Biochemist: What stands out about this site is a phenylalanine on a target strand, with two arginines close by. The target is the molybdopterin synthase sulfur carrier subunit from Streptomyces sp. I6, a small protein that supplies sulfur for making the molybdenum cofactor. The binder is an 80-residue minibinder. Every structure and every binding outcome we discuss is a model's computed prediction, not a laboratory measurement.
Target sequence: MIMGTDVQVLYFGILREMYVQAREEHFSLASGATVADLVERIGERHPPFVPIRERIRIAVNEEFAASGHVLSTGDTVALIPRSPEDRTATAS
Starting binder sequence: GLEPEVAYLIELLEEANPREFLTLAKIIVRALRGPSPRGREEVERRIREELEEAKRREGLSDEEVDRIWREIEEEFRRVQ

Co-folded model of the target and the binder:
């Protein structure tokens, strides 16, 4: 039987109010899906997320992960906005 | 002071329910892997302060706070 990859996503900060308007969501992805694939799926479901996707850090099971990280069923994926000061656009 | 990125992560604890708090706290602790003992102590103090605030905000019992804190302490131990 072909099995997908089922993950739970937690949204923090401004994602909750502005871009996704949820604290958490479930995603069913293709087997072998990566963090990058999940990011694409989030953007498809929530178009306002697309322009800010580069400003989001991603942790899988409490560890920051790269976009190529392969996800597993049961993973918890936290999306955490970068601080404005961490970006080169620090105006102050 | 704390690195701006770490300070921002700690700030997000202000909006966290107990499950989210524990998840974020573990992320913060793991992100500190390898820093000086002084930096770790400051982060631990700040997380403890936020847990006391969360106790008031969420109406947590002493038992719930102790359980959450024990898990955070375990994480600090694990990353040493």
């Amino acid at each position: 039987m072909i099995m997908g990859t089922d993950v739970q996503v937690l949204y923090f900060g401004i994602l909750r109010e502005m871009y996704v308007q949820a604290r958490e969501e479930h995603f069913s992805l293709a087997s072998g899906a990566t963090v990058a694939d999940l990011v694409e799926r989030i953007g498809e479901r929530h178009p306002p997320f697309v322009p800010i996707r580069e400003r989001i850090r991603i942790a899988v099971n409490e560890e920051f992960a790269a976009s190529g990280h392969v996800l597993s069923t049961g993973d918890t994926v936290a999306l955490i906005p970068r601080s404005p000061e961490d970006r080169t656009a620090t105006a102050s | 002071g704390l690195e701006p990125e770490v300070a921002y992560l700690i700030e997000l604890l202000e909006e966290a329910n107990p499950r989210e708090f524990l998840t974020l706290a573990k992320i913060i602790v793991r992100a500190l892997r390898g820093p000086s003992p002084r930096g770790r102590e400051e982060v631990e103090r700040r997380i403890r302060e936020e847990l006391e605030e969360a106790k008031r905000r969420e109406g947590l019992s002493d038992e719930e706070v102790d359980r959450i804190w024990r898990e955070i302490e375990e994480e600090f131990r694990r990353v040493q």
That phenylalanine is F12. What does the starting binder put around it?

Structural biologist: In the model, the binder's L24 and E20, both on helix 2, lie against the target's F12. L24 also reaches the target's I80, while E20 forms salt bridges with the target's R16 and R23. On helix 1, the binder's Y8 covers the target's P81, R82 and S83. Further along helix 2 and just past it, the binder's K26, R30 and R33 face the target's acidic E62 and E63.

Biochemist: Take E5D on helix 1 with L24K on helix 2. Does the binder attach to the target better than before?

Structural biologist: No, it is predicted to attach far less well, so the start remains the incumbent. E5 had a salt bridge with the target's R57, and L24 touched the target's F12 and I80. The model places neither D5 nor K24 reliably. A likely factor is K24's charge, which suits those two oily residues poorly, but the shared result can't be divided between the replacements.

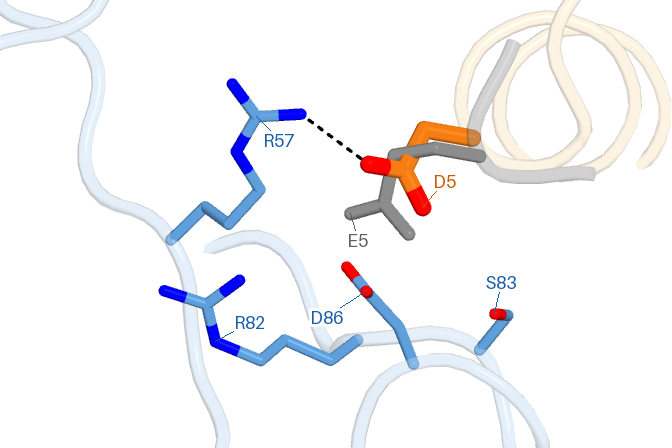
Close-up of E5D, with the old side chain in gray, the new one in orange and the target's R57, R82, S83 and D86 in blue. In every panel, a dashed line is a polar contact in that particular model; the description keeps to bonds found in a majority of the models.

Biochemist: Tell me plainly whether Y8M on helix 1, made together with L24F on helix 2, helps or harms binding.

Structural biologist: It harms it badly, by prediction, and the incumbent stays. F24 keeps L24's contacts with the target's F12 and I80. M8 still meets the target's P81 but gives up R82 and S83 for R87. Elsewhere, the binder's E5 loses its salt bridge with the target's R57, and L9 loses I80. Methionine has no aromatic ring, which may matter beside the proline and arginine, though the replacements were only tested together.

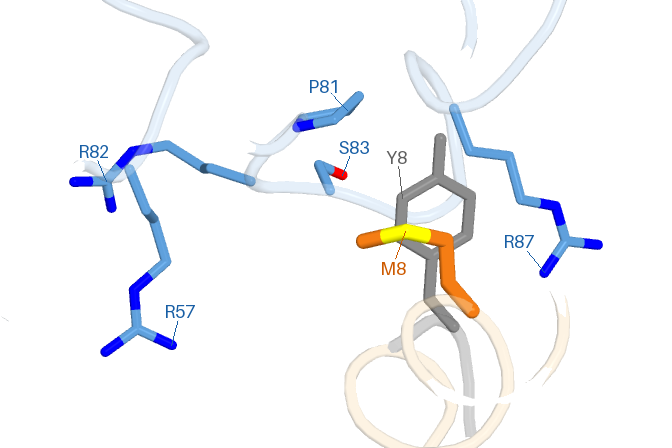
Close-up of Y8M, with the target's R57, P81, R82, S83 and R87.

Biochemist: Next come E15T at helix 1, I27T on helix 2 and E41D on helix 3. Claim: this variant and the incumbent bind about equally. True or false?

Structural biologist: False; the variant is predicted to bind better, and it becomes the new incumbent with all three replacements. T15 keeps the hydrogen bonds to the target's R16 and R23, which come from the binder's backbone. T27 stays against the target's E62 and F64 but lets go of A59 and I80. Residue 41 has no steady target contact before or after. R30's salt bridge moves from the target's E63 to E62, and L9 loses I80. Threonine's polarity may suit E62 better than isoleucine did, but the contacts alone don't account for the gain.

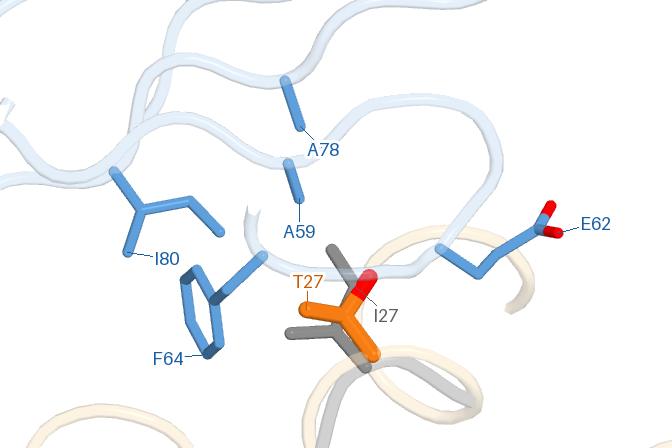
Close-up of I27T, with the target's A59, E62, F64, A78 and I80.

Biochemist: How does pairing A16P, in the loop before helix 2, with R19L on helix 2 change affinity?

Structural biologist: It probably lowers it, on the model's ranking, so the incumbent stands. P16 gains contact with the target's F12, where A16 was only near R23. R19 had a salt bridge with the target's E24; L19 merely comes close to Q8. The binder's R30 also gains a salt bridge with the target's E63. My inference is that leucine, being nonpolar, offers nothing to replace the arginine's polar contact.

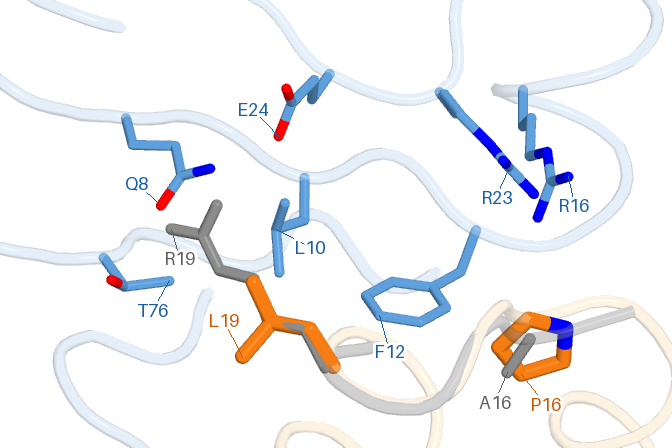
Close-up of R19L and A16P, with the target's Q8, L10, F12, R16, R23, E24 and T76.

Biochemist: Now N17E, in that same loop, and E20P on helix 2. Does the binder attach better?

Structural biologist: No, the prediction is much weaker attachment, and the incumbent is kept. E17 picks up salt bridges with the target's R16 and R23, where N17 had only been near R23. P20 still touches the target's F12 but loses E20's salt bridges with those same arginines. T15's backbone hydrogen bond to R23 goes too, while R30 gains a salt bridge with the target's E63. Proline carries no charge, and the new glutamate next door apparently doesn't make up for that.

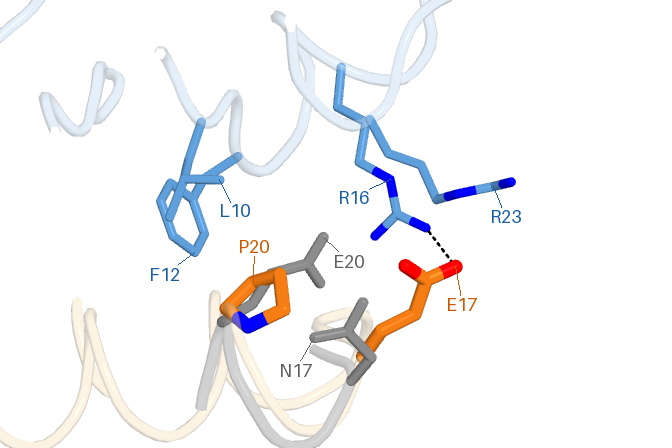
Close-up of E20P and N17E, with the target's L10, F12, R16 and R23.

Biochemist: T23Y sits on helix 2 and R33Y in the loop after it. Do they help or harm?

Structural biologist: They harm binding, according to the prediction, and are not carried forward. Y23 actually gains a great deal: T23 touched only the target's L10, while Y23 adds N61, E62, T76 and A78, with hydrogen bonds to the target's backbone. Y33, however, has no steady contact, where R33 held a salt bridge with the target's E63. Losing that positive charge may outweigh the tyrosine's gains, but the pair can't be separated.

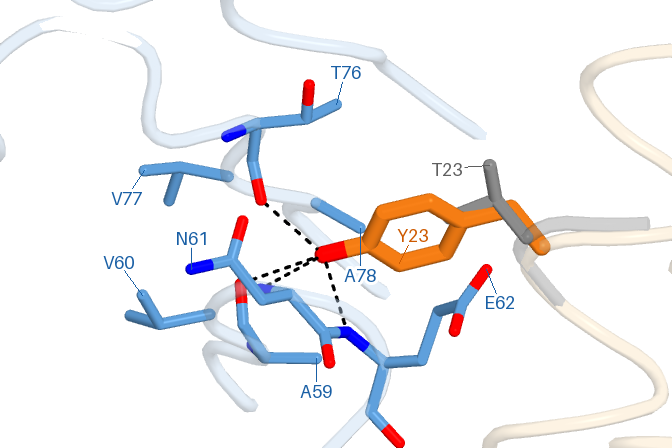
Close-up of T23Y, with the target's A59, V60, N61, E62, T76, V77 and A78.

Biochemist: Three larger or oilier side chains: L12F on helix 1, A16L in the loop and K26L on helix 2. Claim: the variant and the incumbent bind equally well.

Structural biologist: False; the variant is predicted to bind far worse, and the incumbent remains. The contacts look respectable. The binder's new F12 meets the target's G13, I80 and P81, L16 reaches the target's own F12, and L26 still lies against E62. T15 does lose its backbone hydrogen bond to the target's R16. K26L also removes a positive charge beside acidic E62, a plausible cost, but nothing here explains so large a drop.

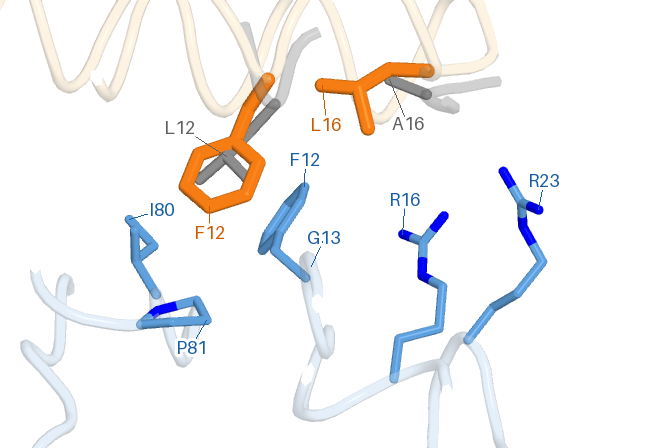
Close-up of L12F and A16L, with the target's F12, G13, R16, R23, I80 and P81.

Biochemist: How does affinity respond to Y8E on helix 1 plus E20W on helix 2?

Structural biologist: It probably falls sharply, as modelled, so neither is kept. In the incumbent, Y8 covers the target's P81, R82, S83 and P84, while E20 touches F12 and pairs with R16 and R23. Neither E8 nor W20 is placed reliably. One likely reason is that tryptophan has no negative charge for the two arginines, though Y8E could be just as responsible.

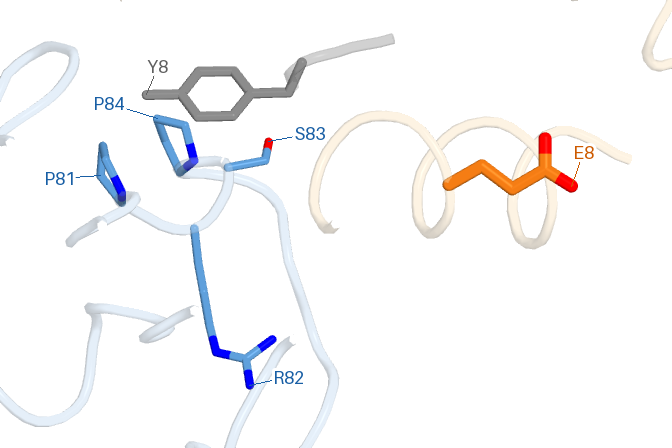
Close-up of Y8E, with the variant laid onto the earlier design's pose and the target's P81, R82, S83 and P84 shown.

Biochemist: E20A and A31E both lie on helix 2. Is attachment better after them?

Structural biologist: No, it is predicted to be far weaker, and the incumbent holds. A20 keeps the target's F12 but loses both salt bridges, to R16 and R23. E31 keeps A31's contact with the target's F64 and adds a salt bridge with R57. T15's backbone hydrogen bond to R23 disappears. Losing the negative charge at position 20 is the likelier culprit, although A31E came along with it.

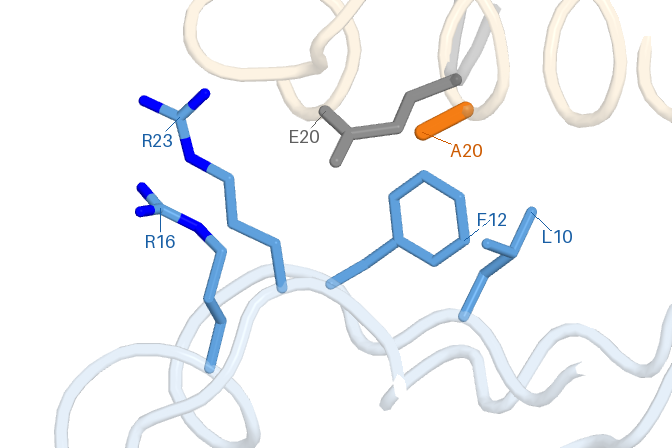
Close-up of E20A, with the target's L10, F12, R16 and R23.

Biochemist: Two trims on helix 2, then: L24V and A31G. Help or harm?

Structural biologist: Neither, really; predicted binding is about the same, and the incumbent is retained. V24 keeps the target's F12 but loses I80, and G31 loses F64. In exchange, the binder's L9 touches I80, L12 touches F12 and R19 hydrogen-bonds to T76. Valine is smaller but still oily, which may be why the change is tolerated.

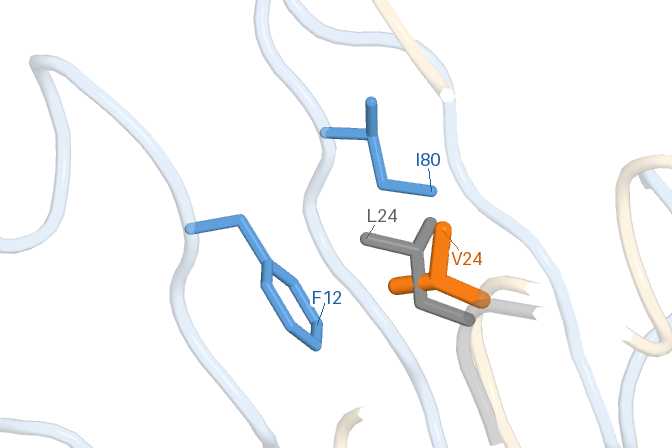
Close-up of L24V, with the target's F12 and I80.

Biochemist: Y8D on helix 1, N17W in the loop and L24W on helix 2. Claim: equal binding.

Structural biologist: False; the variant is predicted to bind far worse, and the incumbent stays. Y8's contacts with the target's P81, R82, S83 and P84 are gone, as are L24's with F12 and I80; N17 had only been near R23. None of the new side chains is placed reliably. Aspartate gives up tyrosine's aromatic surface, one probable factor among three replacements.

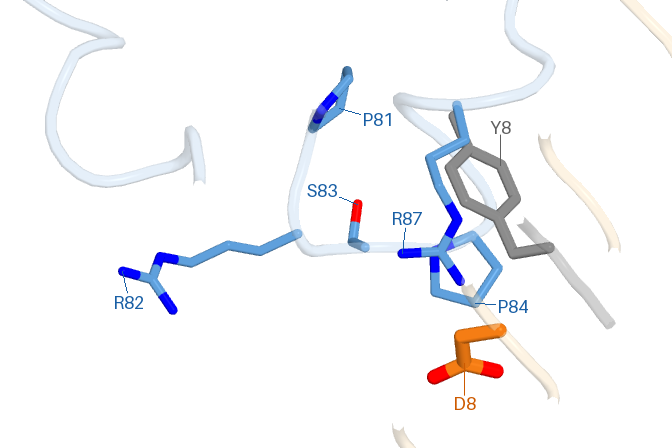
Close-up of Y8D, with the target's P81, R82, S83, P84 and R87.

Biochemist: What do L9Q on helix 1 and A54L on helix 3 do to affinity?

Structural biologist: They probably raise it, on the computed ranking, and both are carried into a new incumbent. L9 was only near the target's I80; Q9 comes near R57, F64 and I80, still lightly. Residue 54 has no steady target contact either way. A polar glutamine may be more at ease near R57, but such faint contacts leave the gain largely unexplained.

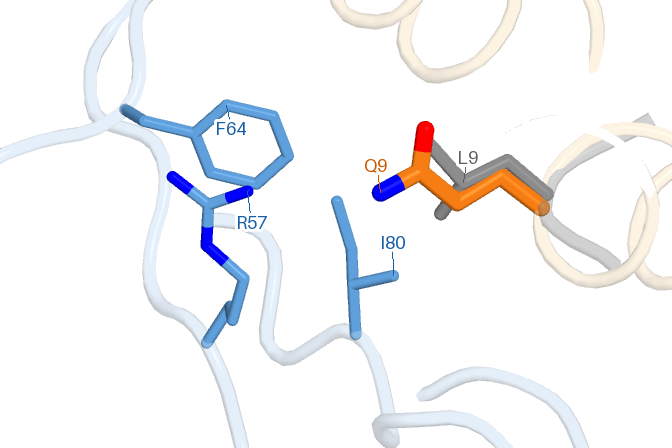
Close-up of L9Q, with the target's R57, F64 and I80.

Biochemist: G1S is at the loose start of the chain; R19Q and T23V are on helix 2. Does the binder attach better with them?

Structural biologist: No, about as before, by prediction, so the incumbent is unchanged. Q19 trades the salt bridge with the target's E24 for a hydrogen bond to Q8. V23 keeps T23's contact with L10, and residue 1 touches nothing steadily. Glutamine is uncharged but still polar, which may soften the loss.

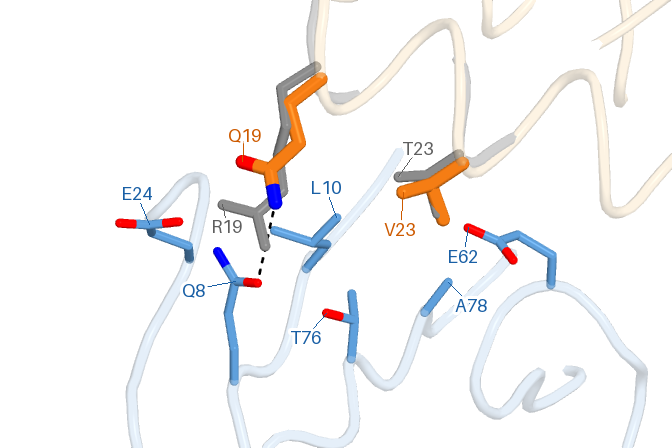
Close-up of T23V and R19Q, with the target's Q8, L10, E24, E62, T76 and A78.

Biochemist: T23V again, now with A31G, also on helix 2. Helpful or harmful?

Structural biologist: Neither; the model expects about equal binding, and the incumbent stays. V23 again keeps the target's L10, while G31 is merely near F64, which A31 touched properly. Valine is close to threonine in size, so L10 probably notices little difference.

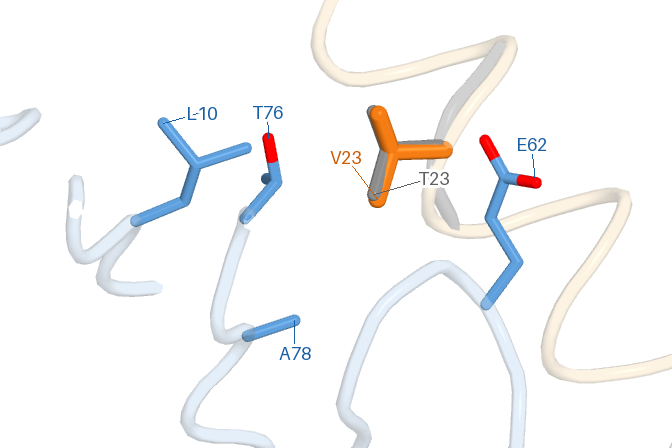
Close-up of T23V, with the target's L10, E62, T76 and A78.

Biochemist: E3P in the first loop, R19Q on helix 2 and R38A on helix 3. Claim: no difference from the incumbent.

Structural biologist: False; the variant is predicted to bind worse and is dropped. Q19 makes the same trade as before, E24 for Q8, and that trade came without a predicted loss alongside G1S and T23V. Residues 3 and 38 have no steady target contact. The binder's E5 gains a salt bridge with the target's R82, and L12 loses P81. The contacts don't reveal which replacement does the damage.

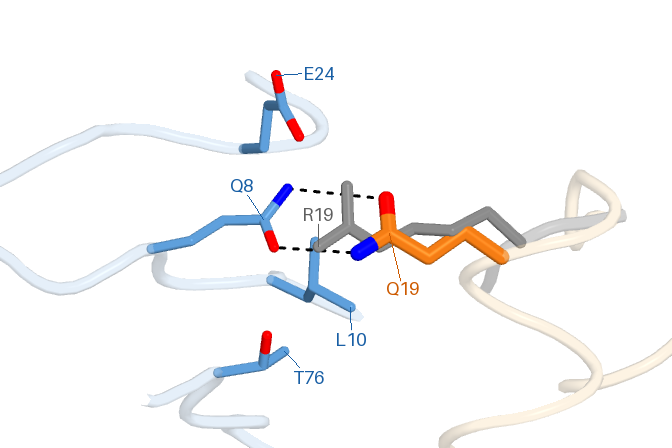
Close-up of R19Q, with the target's Q8, L10, E24 and T76.

Biochemist: How does affinity change with T23V and A31G on helix 2, plus E44Q on helix 3?

Structural biologist: It probably stays the same, as computed, and the incumbent is kept. V23 holds the target's L10 and G31 is only near F64, as in the variant without E44Q. Residue 44 has no steady target contact, so its lost charge probably matters little here.

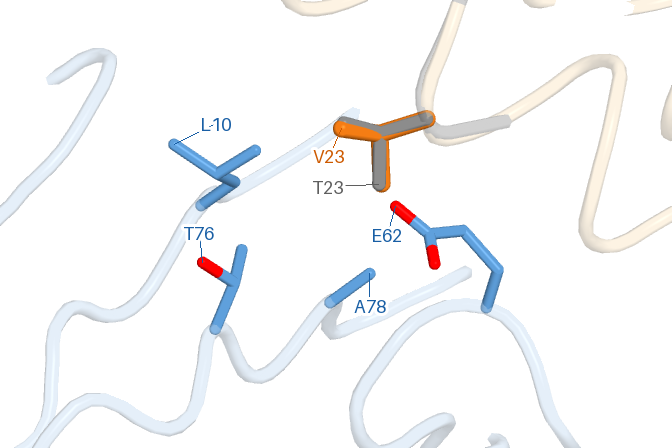
Close-up of T23V in the variant that also carries A31G and E44Q, with the target's L10, E62, T76 and A78.

Biochemist: And E14K on helix 1 with E58L on helix 3: better attachment?

Structural biologist: No, about as before, in the model's estimate, and the incumbent stays. Neither position has a steady target contact before or after. T15 gains a hydrogen bond to the target's R16, with no predicted benefit overall.

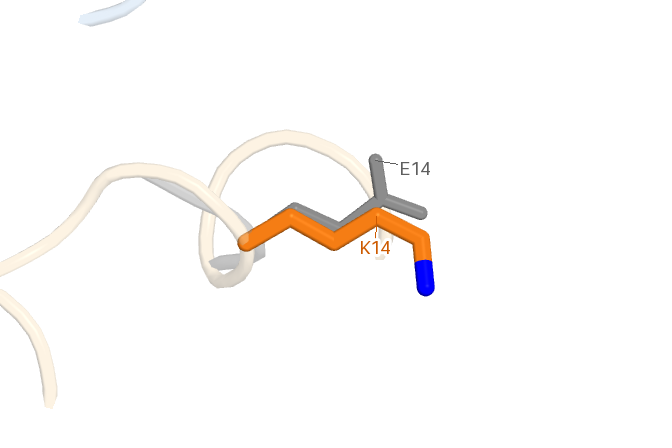
Close-up of E14K, with no target residue close enough to be drawn.

Biochemist: Which design is best overall, then?

Structural biologist: The one carrying E15T, I27T, E41D, L9Q and A54L. It is predicted to bind far better than the start, with a confidently modelled interface.
Final binder sequence: GLEPEVAYQIELLETANPREFLTLAKTIVRALRGPSPRGRDEVERRIREELEELKRREGLSDEEVDRIWREIEEEFRRVQ

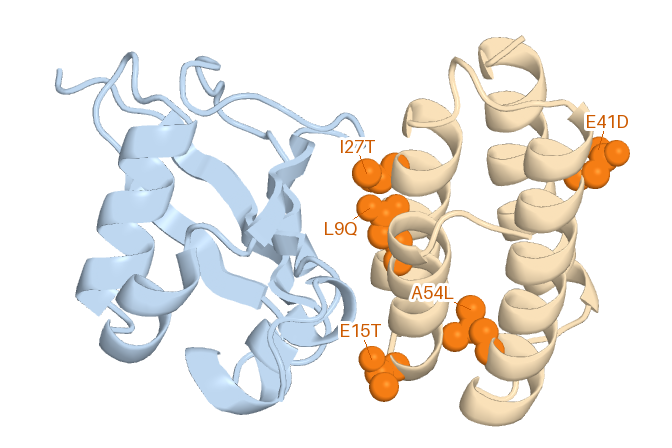
The whole final complex, with the target in pale blue, the binder in pale orange and the side chains that differ from the start as orange spheres.

Biochemist: So what does this target want from a binder?

Structural biologist: The predictions favor a negative charge at binder position 20, facing the target's R16 and R23 beside F12. Proline, tryptophan and alanine there all came with large predicted losses, though always with a partner replacement. They also favor an aromatic Y8 over the target's P81 to P84 stretch; methionine, glutamate and aspartate all fared far worse, again in company.

Position 24 wants a modest oily side chain against the target's F12 and I80. Valine is tolerated, while lysine, phenylalanine and tryptophan appeared only in variants that failed badly in the model. Positions 26, 30 and 33 place positive charge near the target's E62 and E63. Keeping it looks prudent, though the evidence for K26 and R33 comes from combinations and R30 was never replaced.

Position 19 should probably stay polar: leucine came with a loss, and glutamine gave mixed results. Position 23 accepts threonine or valine, and position 31 accepts alanine or glycine. Threonine at 27 and glutamine at 9 belong to the predicted gains, but neither was tested alone. Above all, avoid trading a charge that has a partner for an oily side chain, and don't count contacts as proof: Y23 gained many in a variant predicted to bind worse.